# Nanobody against phosphomannomutase, change by change

The target is phosphomannomutase from Rhodobacterales, possibly one domain of it.

Target sequence: MFTIEHEFDSTVITLVDEGQVPLQEDVVVNGFEECITVEQYDTRLNQIQKITLSIAQMRDLGAAISLPEGVYSRSDALPSGALTSDTQSSDTQS

Starting nanobody, numbered sequentially from its first residue: QVQLVESVGGLVQPGDSLRLSCAASGPDFDKLGYAWFRQVPGKEREFVSHIRRNGGTRYADSVEGRFTISRDSAKRTVYLQMNTLAPEDTAAYYCAASSFRGLRLRYDGIYDSWGQGTLVTVSS

Structure prediction before any mutation:
Amino acid sequence: MFTIEHEFDSTVITLVDEGQVPLQEDVVVNGFEECITVEQYDTRLNQIQKITLSIAQMRDLGAAISLPEGVYSRSDALPSGALTSDTQSSDTQS
Amino acid sequence: QVQLVESVGGLVQPGDSLRLSCAASGPDFDKLGYAWFRQVPGKEREFVSHIRRNGGTRYADSVEGRFTISRDSAKRTVYLQMNTLAPEDTAAYYCAASSFRGLRLRYDGIYDSWGQGTLVTVSS
């Protein structure tokens, strides 16, 4: 699931993994006018990891994972459609 | 960075209540999330509670129903109300802060600002 919050100068997207175990830690995507940052807590290092992407790199990532060959597959069927952007925003136990 | 200073803790008896406060100095009090952790000497630091910038709260199972985290933006202060204290609540209590916007905020590595800690002793 994901939530979207708008700040004055940025957009904050939080991704919460609900898929198959092992579940990944939350991902925070900060969208700025000229770049995007992606943050995640790393349980092994006990710290937040952060990378910076251009808008073009983020669009290229989205395009790549929409293709069957862009996602690792060991006999799994891959969905081709986009997920809805509307999702519940909640404070969950974790 | 925000600076955090906890109130003086105390020695109390089982069943008593105690309220800890954590004064936060620095910019953007309302843009941070806050947490309380506790540590018994020789043991790992344990999550107690957090309050997100939007006001959402969570508690460790061991304290849920007994402890309440809150904040007061006008006083720039975070509180931990501890009711029905028991000897197993004896620990050093730490206030912590983070700008991280994730929902799973139990890990101490998420917090980049920490108070000095305050001792709470519940006699047995």

Every structure and every binding outcome below is computed from models, not measured, so read each effect as a prediction.

1. Round 1 makes two changes in CDR3 of the starting design, R106E/G109S. R106 has no steady contact with the target. G109 makes a hydrogen bond through its backbone to the target's N46. As long as R106E/G109S is included, the binder is predicted to underperform the incumbent by a wide margin, so the starting design stays. The model offers no trustworthy placement for either new residue, so there are no new contacts to read. One plausible factor is charge: E106 adds a negative side chain to a binder facing a target surface rich in glutamate and aspartate. The two changes are not separated here.

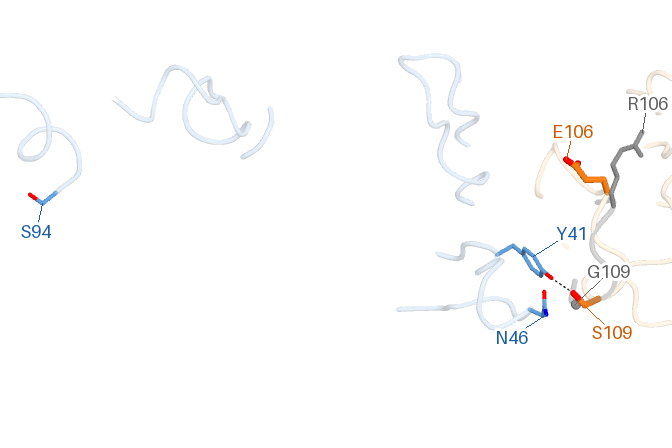
Close-up of R106E and G109S, with the old side chains in gray, the new ones in orange and target residues Y41, N46 and S94 in blue. Dashes in these pictures mark polar contacts in a single prediction; the text goes by what most predictions agree on, which may be fewer bonds.

2. Round 2 makes one change in CDR2, R53->H. R53 forms a salt bridge with the target's E7. With R53->H, predicted binding improves, and this variant becomes the incumbent. H53 gives up the salt bridge and instead hydrogen-bonds to E5, a neighboring acid on the same face. Since a salt bridge is usually counted as the stronger contact, the contact list alone does not explain the gain.

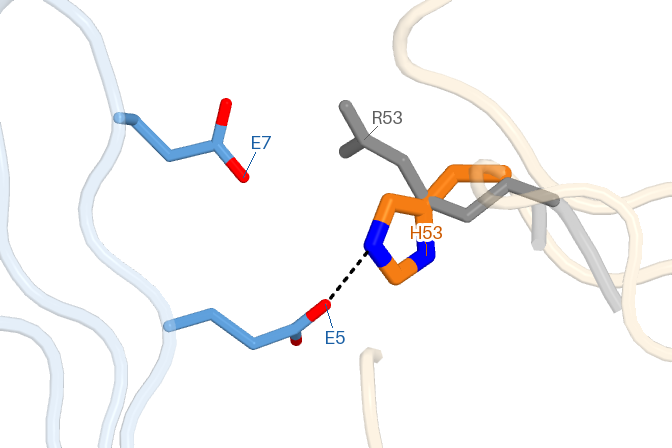
Close-up of R53H, with target residues E5 and E7.

3. Round 3 changes two CDR3 positions, R104H/I110Q. R104 forms salt bridges with the target's E25 and D26, lies against D26, and also hydrogen-bonds to D26 through its backbone. I110 rests against Y41. Given R104H/I110Q, the variant is expected to surpass the incumbent in binding the target, and both changes are carried forward. H104 keeps the backbone hydrogen bond to D26 and adds one from its side chain, while contact with E25 is gone. Q110 touches I48 as well as Y41. Elsewhere, the binder's Y107 loses its hydrogen bond to E25. Perhaps the polar glutamine suits the mixed surface around Y41 better than isoleucine does, but the pair was tried only together.

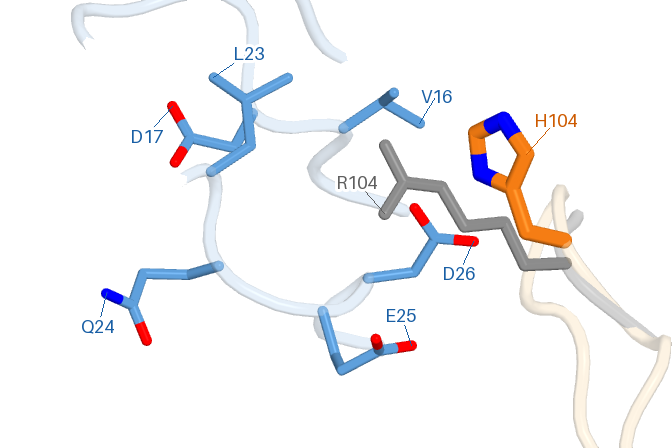
Close-up of R104H, with target residues V16, D17, L23, Q24, E25 and D26.

4. Round 4 changes two more CDR3 residues, R101Y/Y107E. R101 forms salt bridges with the target's E5 and E7, lies along V12 and V28, and hydrogen-bonds to T14 through its backbone. Y107 sits against Y41. As long as R101Y/Y107E is included, the binder is predicted to fall far behind the incumbent, which is kept. Neither new side chain can be placed with confidence. A likely reason is charge: tyrosine cannot replace arginine's positive charge between two glutamates, and E107 adds a negative one. The blame cannot be divided between them.

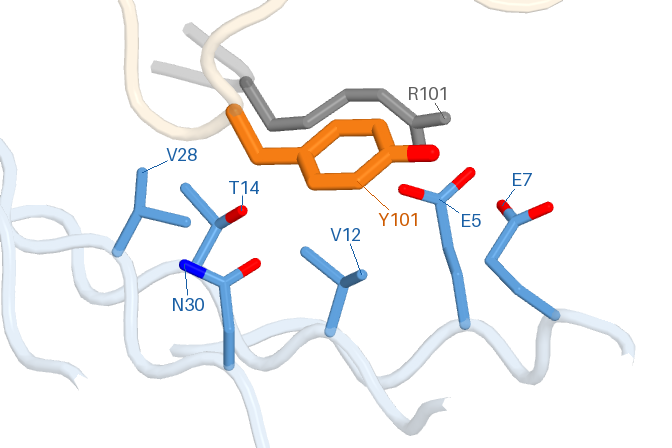
Close-up of R101Y, the variant laid onto the earlier design's pose, with target residues E5, E7, V12, T14, V28 and N30.

5. Round 5 pairs a CDR2 change with a CDR3 change, N54R/H104N. N54 has only slight contact with the target's E5. H104 holds D26 through both its side chain and its backbone. With N54R/H104N, predicted binding weakens, and the incumbent stands. R54 does form a salt bridge with E5, but N104 keeps only the backbone hydrogen bond to D26. The new charge pair apparently does not make up for what the double change costs, though the contacts cannot say which position matters more.

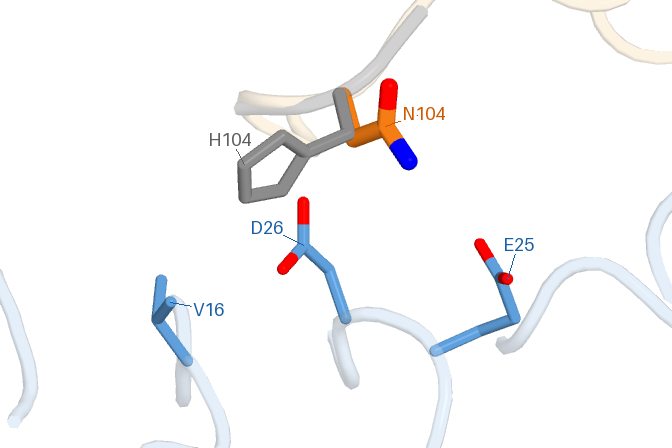
Close-up of H104N, with target residues V16, E25 and D26.

6. Round 6 puts valine at two CDR3 positions, F100V/Y107V. F100 covers a patch made by the target's V28, E39, Q40 and I48, and Y107 sits against Y41. Given F100V/Y107V, the variant is expected to fall well short of the incumbent in binding the target, so neither change is kept. The model gives no reliable position for either valine. Valine is much smaller than the aromatic rings it replaces, so lost surface coverage is a reasonable inference for the pair.

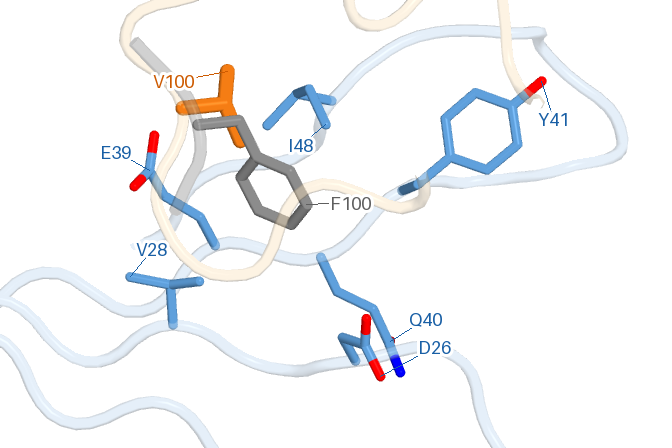
Close-up of F100V, the variant laid onto the earlier design's pose, with target residues D26, V28, E39, Q40, Y41 and I48.

7. Round 7 changes Y107E/G109L, both in CDR3. Y107 sits against the target's Y41, and G109 hydrogen-bonds to N46 through its backbone. As long as Y107E/G109L is included, the binder is predicted to trail the incumbent badly, and the incumbent does not move. No dependable placement emerges for either residue. Leucine brings bulk where glycine has no side chain at all, which may disturb the fit near N46, but E107 could contribute just as well.

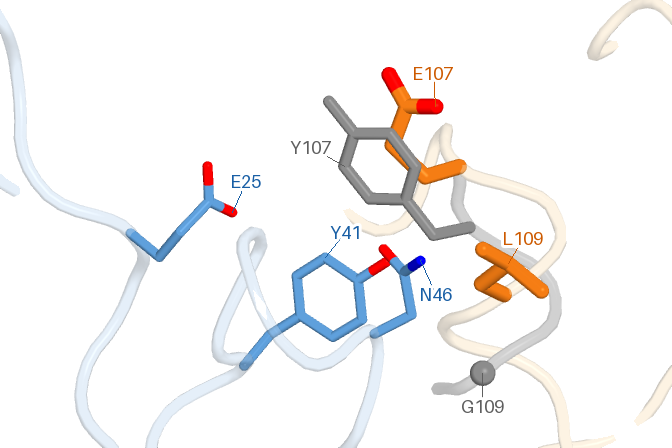
Close-up of Y107E and G109L, with target residues E25, Y41 and N46.

8. Round 8 places leucine at two CDR3 positions, Y107L/Q110L. Y107 rests on the target's Y41, and Q110 touches Y41 and I48. With Y107L/Q110L, predicted binding weakens sharply, and the incumbent remains. Both leucines keep the contacts of the residues they replace. What disappears is next door: the hydrogen bonds from D108 and from the backbone of G109 to N46. Losing both holds on N46 is the likeliest reading of the drop, although it does not show which leucine causes the loss.

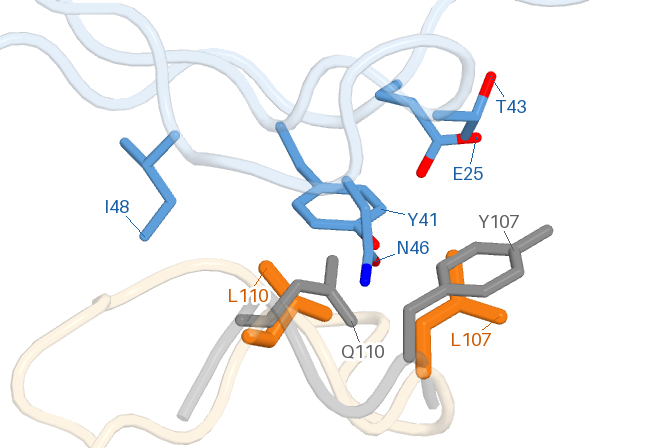
Close-up of Y107L and Q110L, with target residues E25, Y41, T43, N46 and I48.

9. Round 9 changes K31S in CDR1 and G102H in CDR3. K31 comes only marginally near the target's E7, and G102 makes slight contact with T14, D26 and V28. Given K31S/G102H, the variant is expected to fall far short of the incumbent in binding the target, so the incumbent carries on. H102 now hydrogen-bonds to E5 and E7 and touches V12, while S31 has no steady contact. The binder as a whole, however, sits differently on the target. The added side chain at 102 may not fit the original arrangement, and gaining local hydrogen bonds is no guarantee of a better complex.

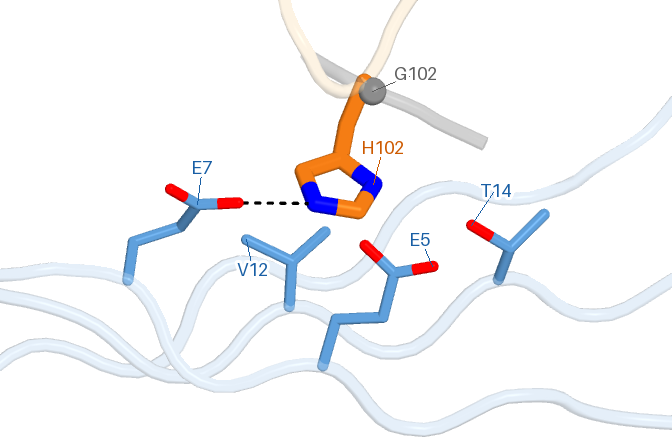
Close-up of G102H, the old binder laid onto the new pose, with target residues E5, E7, V12 and T14.

10. Round 10 changes R101S/D108E in CDR3. R101 forms salt bridges with the target's E5 and E7, touches V12 and V28, and hydrogen-bonds to T14 through its backbone. D108 hydrogen-bonds to N46. As long as R101S/D108E is included, the binder is predicted to underperform the incumbent heavily, and both changes are dropped. The model cannot settle either new residue. Serine is short and uncharged, so it cannot pair with the two glutamates as arginine does. That is a sensible suspect, but D108E is not tested apart from it.

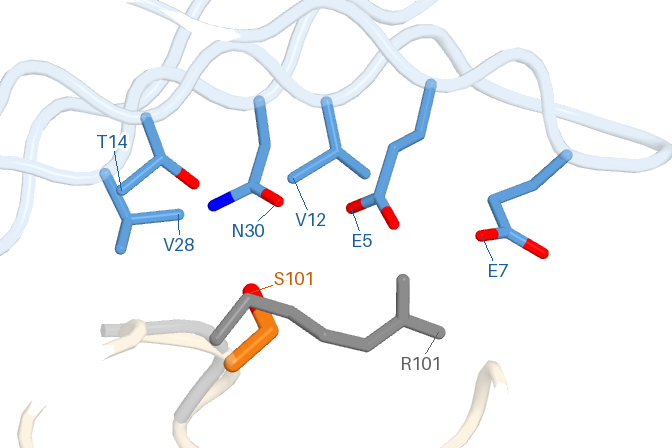
Close-up of R101S, with target residues E5, E7, V12, T14, V28 and N30.

11. Round 11 combines N54K in CDR2 with Y107V in CDR3. N54 only grazes the target's E5, while Y107 sits against Y41. With N54K/Y107V, predicted binding weakens, and the incumbent holds its place. K54 gains a salt bridge with E5, and V107 still touches Y41, but the backbone hydrogen bond from R101 to T14 is lost. The extra charge pair evidently does not rescue the combination; whether K54 helps or hurts by itself remains open.

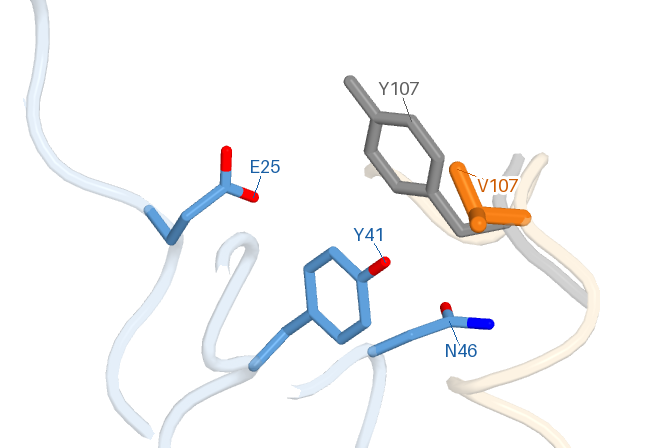
Close-up of Y107V, with target residues E25, Y41 and N46.

12. Round 12 is a single CDR3 change, Y107->N. In the incumbent, Y107 rests on the target's Y41. Given Y107->N, the variant is expected to equal the incumbent in binding the target, and with no clear gain the incumbent keeps its tyrosine. N107 still touches Y41. This suggests that the aromatic ring is not essential at 107 and that a smaller polar side chain can serve there.

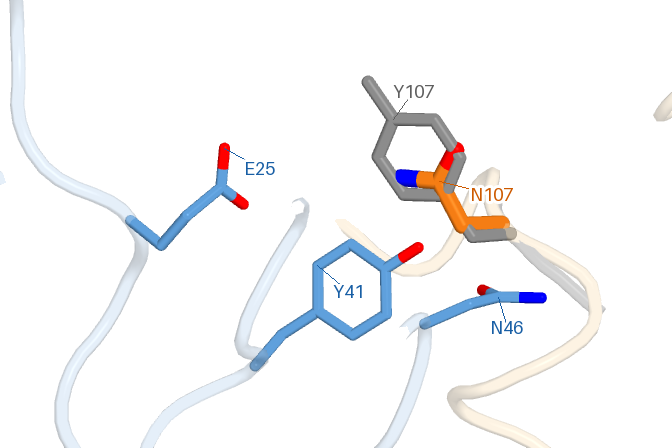
Close-up of Y107N, with target residues E25, Y41 and N46.

13. Round 13 changes L103Y/D108T in CDR3. L103 touches the target's V16 and hydrogen-bonds to D26 through its backbone. D108 hydrogen-bonds to N46. As long as L103Y/D108T is included, the binder is predicted to outbind the incumbent, and the pair is carried forward. Y103 keeps the contacts with V16 and D26, reaches M1 and T14, and adds a hydrogen bond to T3. T108 preserves the hydrogen bond to N46 without aspartate's negative charge. Tyrosine's larger, partly polar ring is a natural explanation for the wider contact, though the gain belongs to the pair.

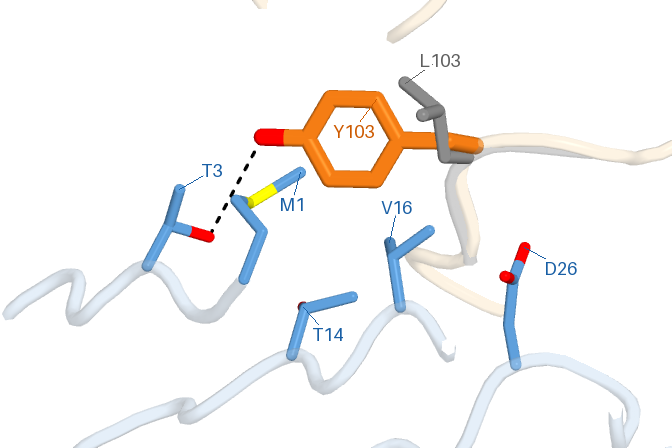
Close-up of L103Y, with target residues M1, T3, T14, V16 and D26.

14. Round 14 makes one change in CDR3, F100->Y. F100 covers the target's V28, E39, Q40 and I48. With F100->Y, predicted binding weakens, and the incumbent keeps its phenylalanine. Y100 hydrogen-bonds to the backbone of D26 and still touches V28 and I48, but contact with E39 and Q40 is gone. The added hydroxyl is polar, and its new hydrogen bond seems not to repay the lost coverage.

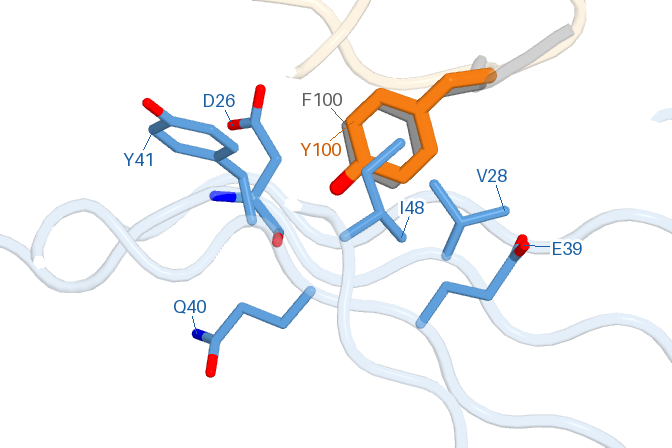
Close-up of F100Y, with target residues D26, V28, E39, Q40, Y41 and I48.

15. Round 15 makes one change in CDR2, R52->P. R52 has only a slight contact with the target's E5. Given R52->P, the variant is expected to fall short of the incumbent in binding the target, so R52 stays. P52 has no steady contact. Around it, N54 gains a hydrogen bond to E5, H104 touches V16, and Y103 trades contact with M1 for contact with T3. These shifts do not clearly explain the loss; the removal of a positive charge near an acidic surface may contribute.

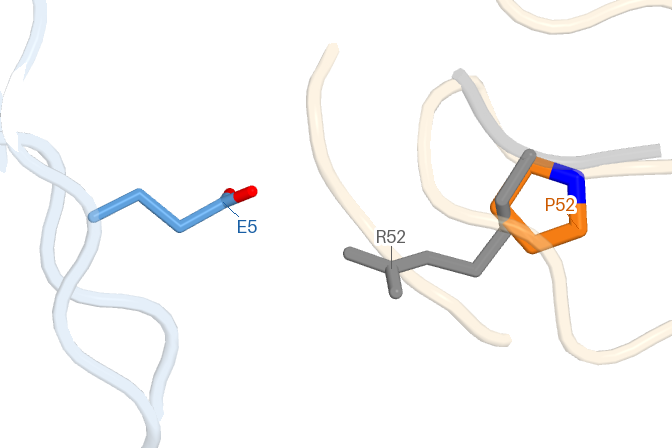
Close-up of R52P, with target residue E5.

16. Round 16 changes H53->R in CDR2, placing arginine where the incumbent has histidine. H53 hydrogen-bonds to the target's E5. As long as H53->R is included, the binder is predicted to underperform the incumbent by a large margin, and histidine is retained. R53 forms a salt bridge with E7 and gives up E5. The contacts do not show why this costs so much. They do show that a salt bridge, counted by itself, is a poor guide at this position.

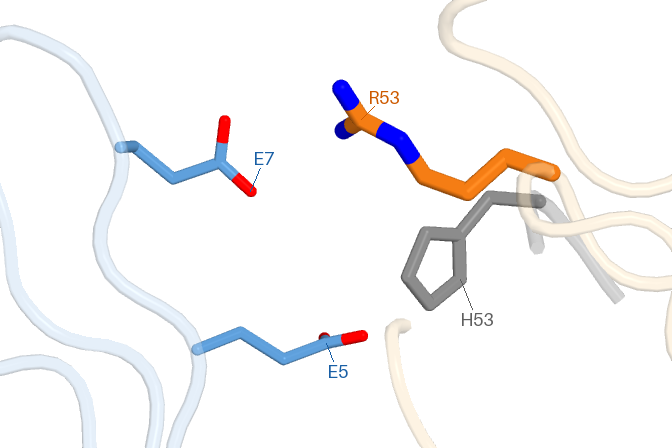
Close-up of H53R, with target residues E5 and E7.

17. Round 17 changes F100Y/G102A in CDR3. F100 covers the target's V28, E39, Q40 and I48, and G102 lightly contacts T14, D26 and V28. With F100Y/G102A, predicted binding weakens, and the incumbent is unchanged. Y100 hydrogen-bonds to the backbone of Y41 and keeps V28, E39 and I48, but not Q40. A102 rests on D26. Elsewhere, R106 gains a salt bridge with E25, and Y107 touches T43. Several contacts are gained, yet the total is not; the tyrosine's polar hydroxyl may again suit this patch poorly, while the effect of A102 is unresolved.

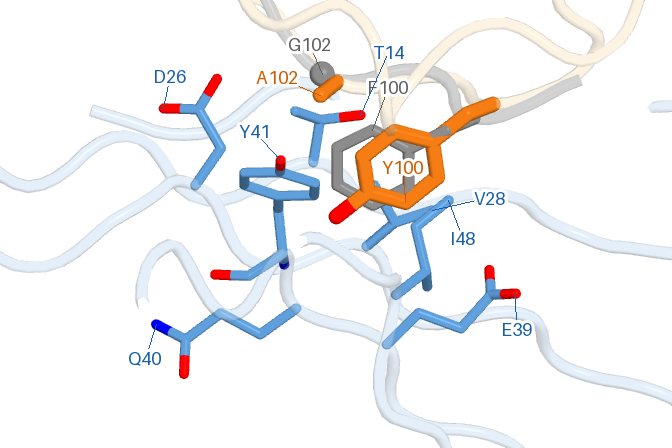
Close-up of F100Y and G102A, with target residues T14, D26, V28, E39, Q40, Y41 and I48.

18. Round 18 changes F100L/Y107P in CDR3. F100 covers the target's V28, E39, Q40 and I48, while Y107 rests on Y41. Given F100L/Y107P, the variant is expected to fall far short of the incumbent in binding the target, and neither change survives. The new residues have no placement worth trusting. Leucine is greasy but lacks phenylalanine's flat ring, and proline restricts the backbone; either could matter, and this round cannot tell them apart.

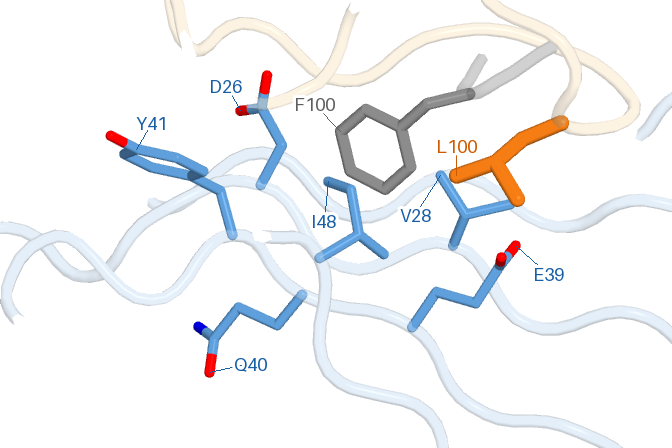
Close-up of F100L, the variant laid onto the earlier design's pose, with target residues D26, V28, E39, Q40, Y41 and I48.

19. Round 19 changes F100V/H104K in CDR3. F100 covers the target's V28, E39, Q40 and I48, and H104 holds D26 through side chain and backbone. As long as F100V/H104K is included, the binder is predicted to trail the incumbent by a wide margin, so the incumbent stands. V100 reaches only I48. K104 hydrogen-bonds to the backbone of D17 and keeps its own backbone hydrogen bond to D26, while T108 loses N46. Valine's small size probably accounts for the shrunken contact at 100, but the overall loss belongs to the pair.

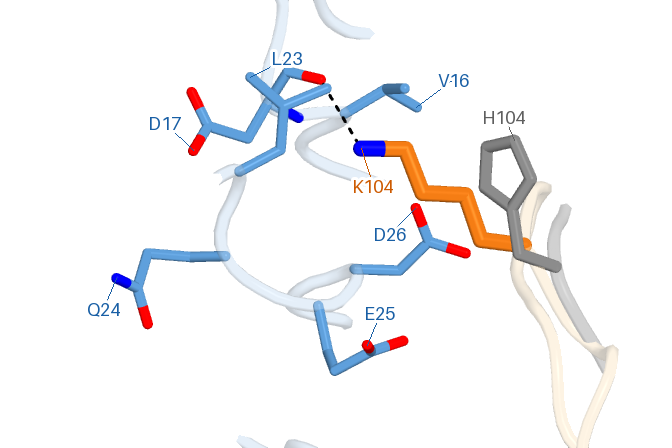
Close-up of H104K, with target residues V16, D17, L23, Q24, E25 and D26.

The best design is therefore the incumbent from round 13, carrying R53H, R104H, I110Q, L103Y and D108T. It is predicted to bind far better than the starting design, with moderate confidence in its modelled interface.

Final sequence: QVQLVESVGGLVQPGDSLRLSCAASGPDFDKLGYAWFRQVPGKEREFVSHIRHNGGTRYADSVEGRFTISRDSAKRTVYLQMNTLAPEDTAAYYCAASSFRGYHLRYTGQYDSWGQGTLVTVSS

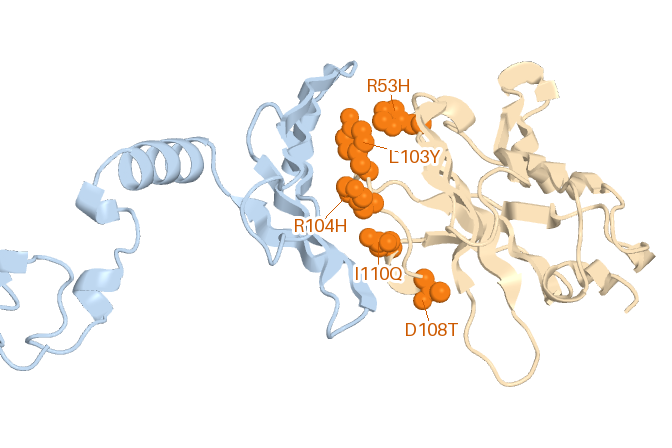
The whole final complex, with the target in pale blue, the binder in pale orange and the side chains that differ from the start as orange spheres.

What does this target want from a binder? The predictions favor a CDR3 that carries most of the interface, with CDR2 supporting it at the target's E5. At 100, they favor phenylalanine over the patch of V28, E39, Q40 and I48. Tyrosine is weaker there even as a lone change, and valine and leucine appear only in pairs that do badly. At 101, keep arginine between E5 and E7; both replacements coincide with large losses, though each came with a second change.

At 103, a large aromatic residue with a hydroxyl looks best, reaching M1, T3, T14 and V16. At 104, histidine beside D26 is the best choice seen, while arginine, asparagine and lysine all sit in weaker designs. The evidence at both positions comes from paired changes. Around N46, the predictions favor a small polar residue at 108 and glycine at 109, again with that caution. Position 107 is more forgiving, since asparagine alone matches tyrosine, and glutamine serves well at 110.

In CDR2, histidine at 53 has the clearest support, because it is compared with arginine alone in both directions. Arginine at 52 is also worth keeping. Be wary of adding positive charge at 54 just to reach E5: both attempts gain the salt bridge and still lose ground, in company with other changes. Avoid shrinking the side chain at 100, removing the positive charge at 101, or putting bulk at 109. Above all, judge a change by the whole modelled complex, because a new salt bridge or hydrogen bond often arrives here alongside weaker predicted binding.